# Mutating an antibody against the ADP-ribose pyrophosphatase YjhB

The target is YjhB, a NUDIX-family ADP-ribose pyrophosphatase from Actinomycetes.

Target sequence: MSAIVTDAAGRVLLVRRSHAPEAGRWALPGGKVEPGETLADAVIREVVEETGLAVRPGREAGVVRRRAPGGGTYEIHCFIVDLLTGEPVAGSDAAGVLWVAPGELPTVQTVHGLVDALRAWGCV

The site spans several strands, nearby loops and one face of a helix, mixing charged and nonpolar side chains. The binder is an antibody Fv with a heavy chain (HC) and a light chain (LC).

Starting design: VH: EVKLEESGGGLVQPGGSMKLSCAASGFAFSRVYMDWVRQSPEKGLEWVAEIRNKLNNYAIHYAESVKGRFTVSRDDSKSSVYLQMNSLRAEDTGIYYCSGRGLSYWGQGTLVTVSA VL: QVVLTQSPGIMSASPGEKVTITCSASSSVTYMYWFQQKPGTSPKLWIYSTSKLESGVPARFRGSGSGTSYSLTISRMEAEDAATYYCQQFTATSFTFGGGTKLEIK

Computed backbone of the complex, before any changes:
């Protein structure tokens, strides 16, 4: 799962990937759902863990399918979330955090397909 | 500076109707979920209704205590949220707050008194 | 629906005393939130995501807990800390509040 976090100014929160694939590129905060955890709880937990921000889950904006490193495919479910409060600080699972205005997204070294997906979903 | 300003409260008889308004400024209103929360001495703080943003298809949720009697709406072009209250009861008496961004933004509240 | 039960309902503390307010949830929640309210004012977010202090909140406040048991602690009571404190949790579609704890200064 991944979270589309926007602030009151309309900027989108990105985290810098620490690991392959695409290490060093900017992506939505997110991670795997843990055993016994709902998608909503996973969204809240991952955003807090990676960024320190408190969020409330919303609807699924869409799904991105990616090729797994060992073969096969996997799905990344992307959720729109409501930002409650906090100042972003990179957590142990992320190399950095950044608020990006929609007009600045093309200038940021994002993971492949991120900007196109956000635009297709009407999120930017 | 974030600002939420509620209006429309007052005295109303049981069974009556009233519409509350909330004008917002200082943030990207169209990107934020908005809520109504009320407070009475007897029940403390009680969430009433939520209306989500356009990206969430303006999804709406109500507390069970007001479902079927209250209607929340928003107008993003006016940065405003509204609460239409029908079939009012004495237990609906309280201060009504407009709130946003997961209850991190609050107005000063408007008093609604339901009394014969 | 998750029910939040706060304890105590009312308490008094002398300046410098340690204060603990508890919040029990009827089922497990991921995070707890706390609000401070003084008479004649709107509630203010005080502690979020269980343990994080909102901007401007004094460092003497601490939030803790997990699962169904949460607390707000003041290490050394100050006169300005006298207020009503509410715990709060949310689901994907609703918010619920505890009944409040009125904290008075002796």
């Amino acid at each position: 799962m991944s979270a589309i976090v926007t602030d009151a100014a309309g900027r989108v929160l990105l985290v810098r990937r620490s690991h392959a694939p695409e290490a060093g590129r900017w992506a939505l905060p997110g991670g795997k759902v843990e055993p016994g955890e709902t998608l909503a709880d996973a969204v809240i937990r991952e955003v807090v863990e990676e960024t320190g921000l408190a969020v409330r889950p919303g609807r699924e904006a869409g799904v991105v399918r990616r090729r797994a490193p060992g073969g096969g495919t996997y799905e990344i479910h992307c959720f729109i979330v409501d930002l409650l409060t906090g100042e972003p600080v990179a957590g142990s699972d992320a190399a950095g955090v950044l608020w990006v205005a929609p007009g600045e997204l093309p200038t940021v070294q994002t993971v492949h397909g991120l900007v196109d997906a956000l635009r297709a979903w009407g999120c930017v | 500076e974030v600002k939420l300003e509620e209006s429309g409260g007052g005295l109303v008889q049981p069974g009556g109707s009233m519409k509350l308004s909330c004008a917002a400024s200082g943030f990207a209103f169209s990107r934020v979920y908005m809520d109504w929360v009320r407070q009475s001495p007897e029940k403390g703080l009680e969430w009433v209704a939520e209306i989500r943003n356009k990206l969430n298809n303006y999804a709406i949720h109500y507390a069970e205590s007001v479902k079927g009697r209250f209607t929340v709406s928003r107008d993003d072009s006016k940065s405003s949220v509204y609460l239409q209250m029908n079939s009012l009861r004495a237990e609906d008496t309280g201060i009504y707050y407009c709130s946003g961004r997961g209850l991190s933004y609050w107005g000063q509240g408007t008093l609604v008194t339901v009394s014969a | 629906q998750v029910v939040l039960t706060q304890s105590p309902g009312i308490m008094s503390a002398s300046p410098g005393e340690k204060v603990t307010i508890t919040c029990s949830a009827s089922s497990s929640v991921t995070y707890m939130y706390w609000f401070q309210q003084k008479p004649g004012t709107s509630p203010k977010l005080w502690i979020y995501s269980t343990s994080k202090l909102e901007s401007g909140v004094p460092a003497r406040f601490r939030g803790s807990g997990s699962g169904t048991s949460y607390s707000l602690t003041i290490s050394r009571m100050e006169a300005e800390d006298a207020a009503t404190y509410y715990c709060q949790q949310f689901t994907a579609t609703s918010f619920t509040f505890g009944g409040g704890t009125k904290l008075e200064i002796k």

Numbering is sequential along each chain and follows no antibody scheme. Binder residues carry HC or LC; all others belong to the target. Structures and binding effects alike are computed rather than measured, so they may be mistaken. Each design is made from the running best, initially the starting design.

## 1. HC R52T + LC K52R

Will HC R52T + LC K52R let the binder engage the target more strongly?

Result: No, it is predicted to engage about as strongly. HC Arg52 sits near the like charge of target Arg56, whereas threonine makes no lasting contact. LC Arg52 rests against Val48, where the lysine meets Gly52. Any relief of repulsion brings no net benefit, and the starting design stays.

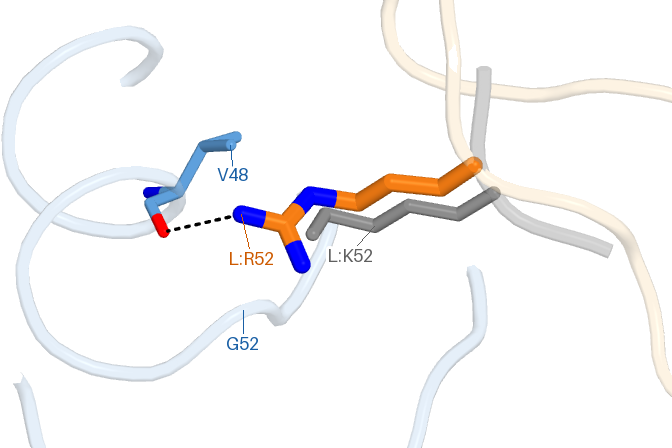
LC K52R beside target Val48 and Gly52, with the old side chain gray, the new one orange and target residues blue. These views use one predicted model apiece and draw its polar contacts as dashes; the text goes by what most predictions agree on, which may be fewer bonds.

## 2. HC R52Q + LC Y31W

Does the HC R52Q + LC Y31W variant show enhanced affinity over the running best?

Result: No, predicted affinity is diminished. HC Gln52 removes the like charge near Arg56 but only grazes Pro57 to Arg59. LC Trp31 keeps the tyrosine's packing with Ile44 and Val48 on the helix and adds Arg45. These contacts do not explain the decline, and the pair is dropped.

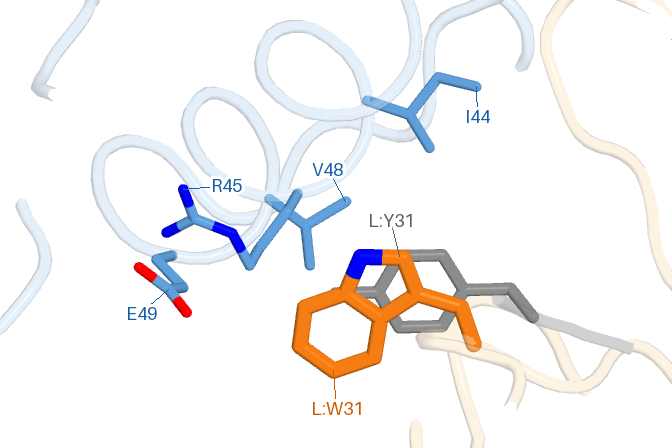
LC Y31W beside target Ile44, Arg45 and Val48.

## 3. HC R52D + LC Y48L

Is the antibody a worse binder after HC R52D + LC Y48L than the running best is?

Result: Yes, it is predicted to bind far worse. The mutations reverse the charge near Arg56 and remove a framework ring lying against Ala54, Thr85 and Gly86. The antibody cannot be placed reliably on the target, so its new contacts are unknown. Neither mutation is kept.

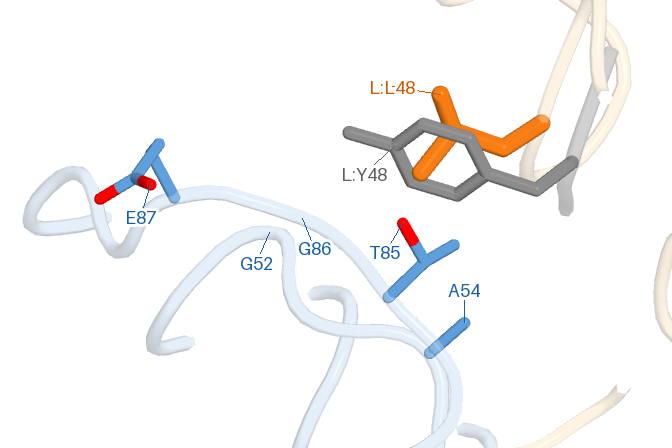
LC Y48L with target Ala54, Thr85 and Gly86.

## 4. LC T30R

What consequence does LC T30R have for binding to the target?

Result: Predicted binding becomes stronger. LC Thr30, in CDR-L1, only brushes Asp41. The longer arginine forms salt bridges with Glu34 and Glu37 and lies against Arg45. Attraction to the glutamates apparently outweighs repulsion from Arg45. This design becomes the running best.

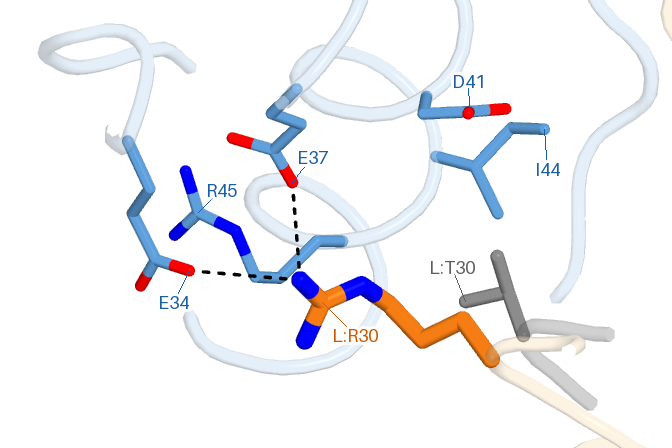
LC T30R beside target Glu34, Glu37 and Arg45.

## 5. HC R101T

Will HC R101T let the binder engage the target more strongly?

Result: No, modelled binding is about as strong. HC Arg101, in CDR-H3, hydrogen-bonds to the Leu83 backbone and packs against Leu83 and Leu84. Threonine hardly reaches them, but HC Tyr33 gains a hydrogen bond to the Pro57 backbone, which may compensate. The running best stands.

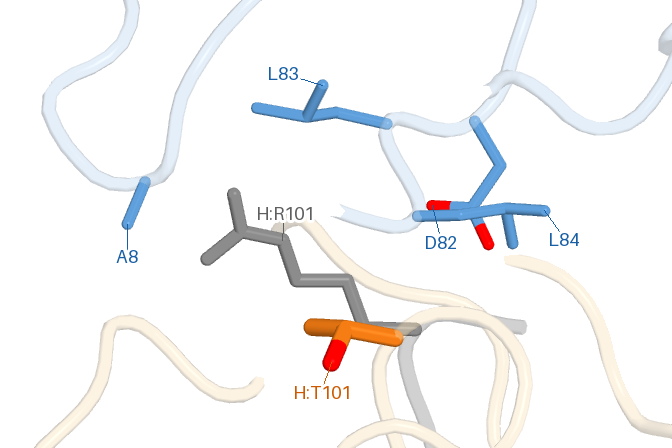
HC R101T beside target Asp82, Leu83 and Leu84.

## 6. HC Y33R

Does the HC Y33R variant show enhanced affinity over the running best?

Result: No, computed affinity is diminished. Like the tyrosine, this CDR-H1 arginine lies against Arg56 and Asp82, but it brings positive charge close to Arg56. HC Arg52, HC Asn53 and HC Asn56 gain polar contacts with Asp82, while HC Asp35 loses its salt bridge to Arg56 and packing is lost at Ala8 and Cys123. Repulsion plausibly tips the balance, and the mutation is dropped.

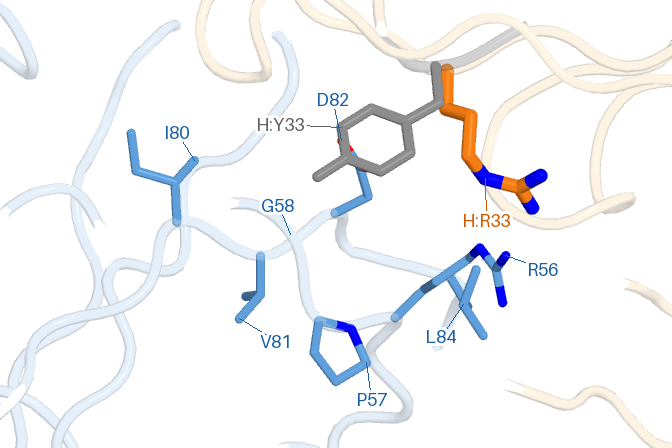
HC Y33R beside target Arg56 and Asp82.

## 7. LC F90W

Is the antibody a worse binder after LC F90W than the running best is?

Result: Yes, it is expected to bind worse. LC Phe90, in CDR-L3, nestles against Ile44, Arg56 and Leu84. Tryptophan keeps these and adds Val55 and Pro57, while LC Ser49 loses touch with Val48. The larger ring may disturb the surrounding fit, and phenylalanine stays.

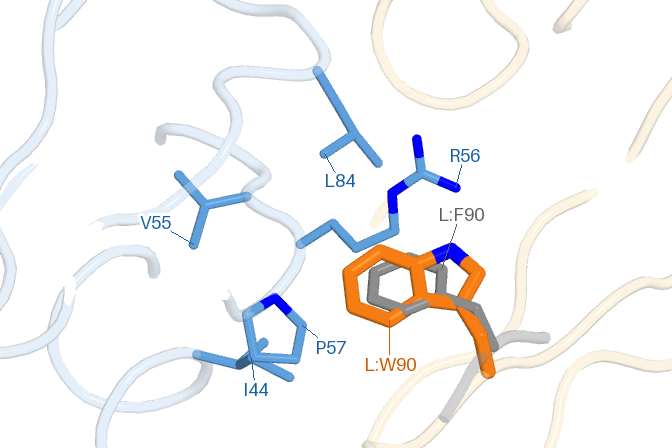
LC F90W beside target Ile44, Val55, Arg56, Pro57 and Leu84.

## 8. HC R52K + LC S49G

What consequence does HC R52K + LC S49G have for binding?

Result: Predicted binding becomes much weaker. HC Lys52 preserves the hydrogen bond that the arginine now makes to the Pro57 backbone and adds packing with Gly58. In CDR-L2, glycine gives up the serine's contact with Val48 and may loosen the loop. These small contact changes do not account for so large a loss. Neither mutation is kept.

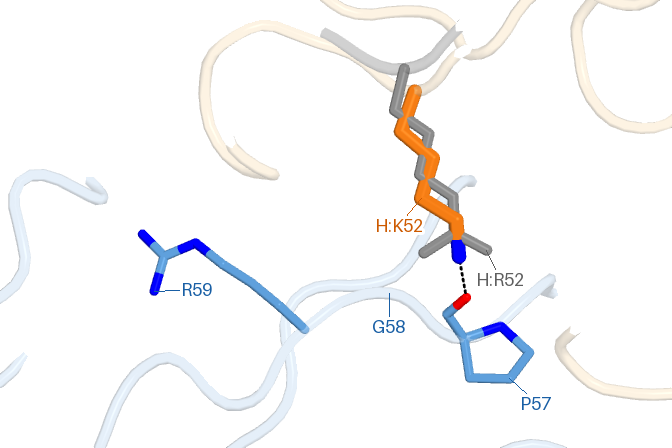
HC R52K beside target Pro57, Gly58 and Arg59.

## 9. HC L55F + LC Y33Q

Will HC L55F + LC Y33Q let the binder engage the target more strongly?

Result: No, it is predicted to engage far less strongly. HC Leu55, in CDR-H2, rests on Ile80 and Cys123 and hydrogen-bonds through its backbone to Arg59; LC Tyr33 only skims Ala54. The variant has no dependable bound structure, so crowding by phenylalanine or lost support from tyrosine remains conjecture. The running best stands.

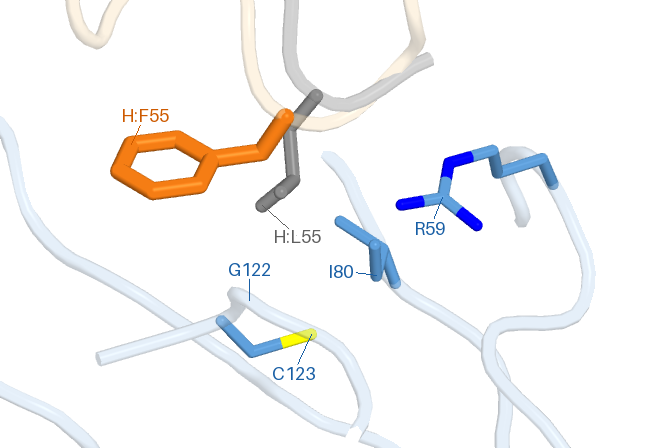
HC L55F with target Arg59, Ile80 and Cys123.

## 10. HC G102M + LC Y31D

Does the HC G102M + LC Y31D variant show enhanced affinity over the running best?

Result: No, predicted affinity is greatly diminished. HC Gly102 lies just within reach of Arg56, Asp82 and Leu84, where methionine may not fit. LC Tyr31 covers Ile44, Arg45 and Val48, a partly nonpolar patch that may suit aspartate poorly. No trustworthy complex emerges to test either idea, and both mutations are dropped.

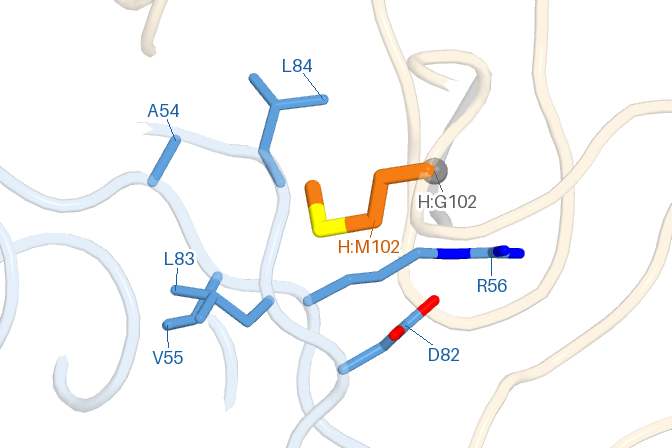
HC G102M with target Arg56, Asp82 and Leu84.

## 11. HC Y33S + LC A92S

Is the antibody a worse binder after HC Y33S + LC A92S than the running best is?

Result: No, it is predicted to bind better. HC Ser33 trades the tyrosine's packing against Arg56 and Asp82 for a hydrogen bond to Asp82. LC Ser92 bonds to Arg56 through its own backbone, where alanine only grazes Ala40 and Pro57.

HC Arg52 gains a salt bridge to Asp82, and HC Asn53 and HC Asn56 hydrogen-bond to it. Design 6 shows the same gains elsewhere and the same losses, so this network alone is not enough. A small, neutral side chain may allow it without added repulsion, though neither serine is tested alone. The pair joins the running best.

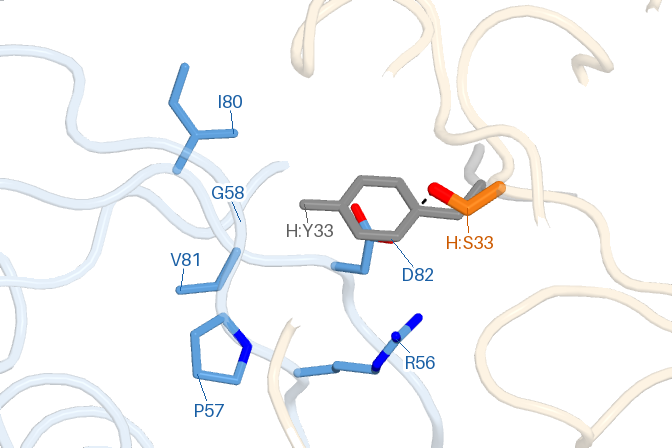
HC Y33S beside target Arg56 and Asp82.

## 12. HC R31Y + HC R101Q

What consequence does HC R31Y + HC R101Q have for binding?

Result: Modelled binding becomes stronger. HC Tyr31 keeps the arginine's packing with Gly10 but gives up its contacts with Ala8 and Ala9. Instead, HC Ala28 forms a backbone-to-backbone hydrogen bond with Ala8 and touches Ala9, and HC Val32 meets Ala8. HC Gln101 retains the arginine's hydrogen bond and packing at Leu83 and Leu84, while LC Tyr31 loses Val48.

Better seating of CDR-H1 or reduced positive charge may explain the gain, but the mutations' effects cannot be separated. Both carry forward.

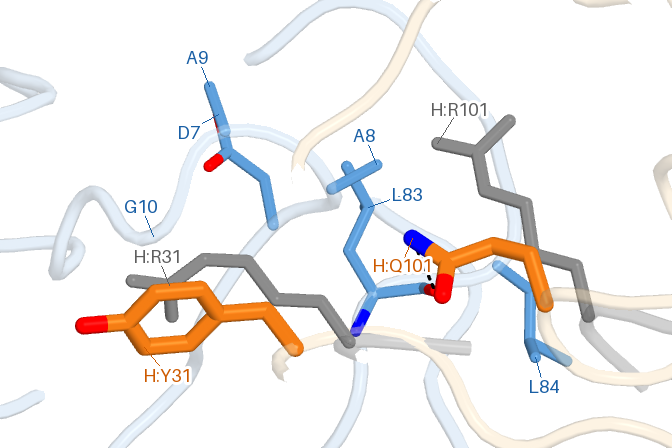
HC R31Y + HC R101Q beside target Ala8, Gly10, Leu83 and Leu84.

## 13. LC S92T

Will LC S92T let the binder engage the target more strongly?

Result: No, it is expected to engage about as strongly. Either residue hydrogen-bonds to Arg56 through its backbone, which probably explains why an extra methyl group matters little. Serine stays.

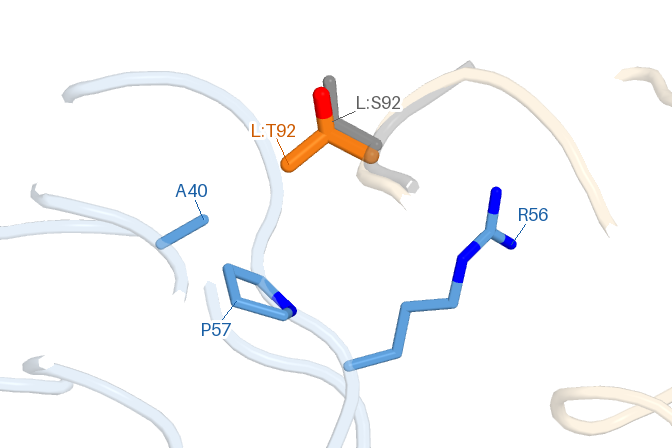
LC S92T beside target Ala40, Arg56 and Pro57.

## 14. HC S104G + LC T91Y

Does the HC S104G + LC T91Y variant show enhanced affinity over the running best?

Result: No, computed affinity is diminished. HC Ser104 hydrogen-bonds to the Leu84 backbone, and the LC Thr91 backbone bonds to Arg56; neither replacement holds a stable contact. LC Ser92 also loses its bond to Arg56, and LC Phe90 exchanges Leu84 for Pro57, suggesting a shifted CDR-L3. The pair is dropped.

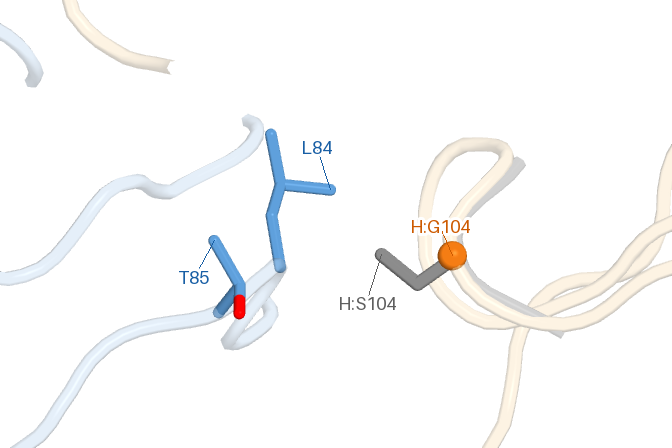
HC S104G beside target Leu84 and Thr85.

## 15. HC R52T + LC Y48L

Is the antibody a worse binder after HC R52T + LC Y48L than the running best is?

Result: Yes, it is predicted to bind far worse. HC Thr52 loses the arginine's salt bridge to Asp82, hydrogen bond to Pro57 and packing with Arg56. LC Leu48 scarcely reaches Ala54 and Thr85, which the tyrosine covers. Hydrogen bonds from HC Gln101 to Leu83 and LC Glu54 to Thr85 also disappear.

The similar decline in design 3 casts suspicion on LC Y48L. However, HC R52T is tolerated in design 1 before the Asp82 bridge exists, so both may contribute here. Neither is kept.

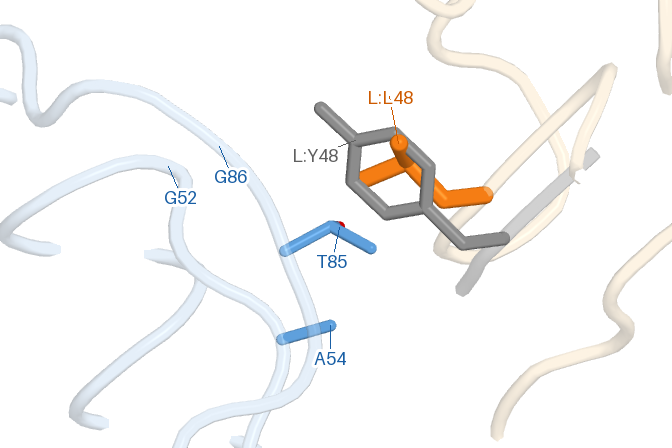
LC Y48L beside target Gly52, Ala54 and Thr85.

## The overall best design

Design 12 is the overall best and is predicted to bind far better than the start. It carries HC R31Y + Y33S + R101Q and LC T30R + A92S.

Final design: VH: EVKLEESGGGLVQPGGSMKLSCAASGFAFSYVSMDWVRQSPEKGLEWVAEIRNKLNNYAIHYAESVKGRFTVSRDDSKSSVYLQMNSLRAEDTGIYYCSGQGLSYWGQGTLVTVSA VL: QVVLTQSPGIMSASPGEKVTITCSASSSVRYMYWFQQKPGTSPKLWIYSTSKLESGVPARFRGSGSGTSYSLTISRMEAEDAATYYCQQFTSTSFTFGGGTKLEIK

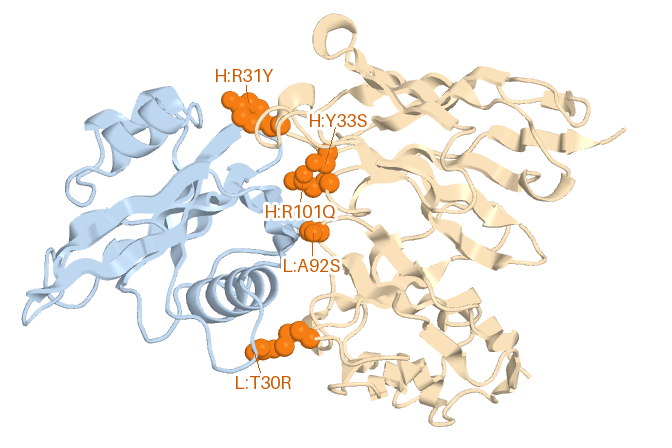
The whole final complex, with the target pale blue, the binder pale orange and side chains that differ from the start as orange spheres.

## What this target wants from a binder

At the centre, the predictions favor polar partners for Asp82 and Arg56. A small, neutral HC Ser33 joins HC Arg52, HC Asn53 and HC Asn56 around Asp82. Arg56 is met by acidic HC Glu50, the backbones of LC Thr91 and LC Ser92, and the rings of LC Phe90 and LC Phe95.

Around that centre, they favor a long, positive side chain at LC position 30 near Glu37, the only gain traced to a single mutation. HC Gln101 and HC Ser104 supply hydrogen bonds to the backbone of Leu83 and Leu84, and CDR-H1 lies along Ala8 to Gly10. Aromatic or aliphatic packing comes from LC Tyr31 on the helix, LC Tyr48 at Ala54 and Thr85, and HC Leu55 at Cys123.

The predictions disfavor arginine at HC position 33 and tryptophan at LC position 90, despite their added contacts. Less certainly, because the evidence comes from pairs, they disfavor replacing LC Tyr31 or LC Tyr48, enlarging HC Leu55, HC Gly102 or LC Thr91, and trimming HC Ser104 or LC Ser49 to glycine.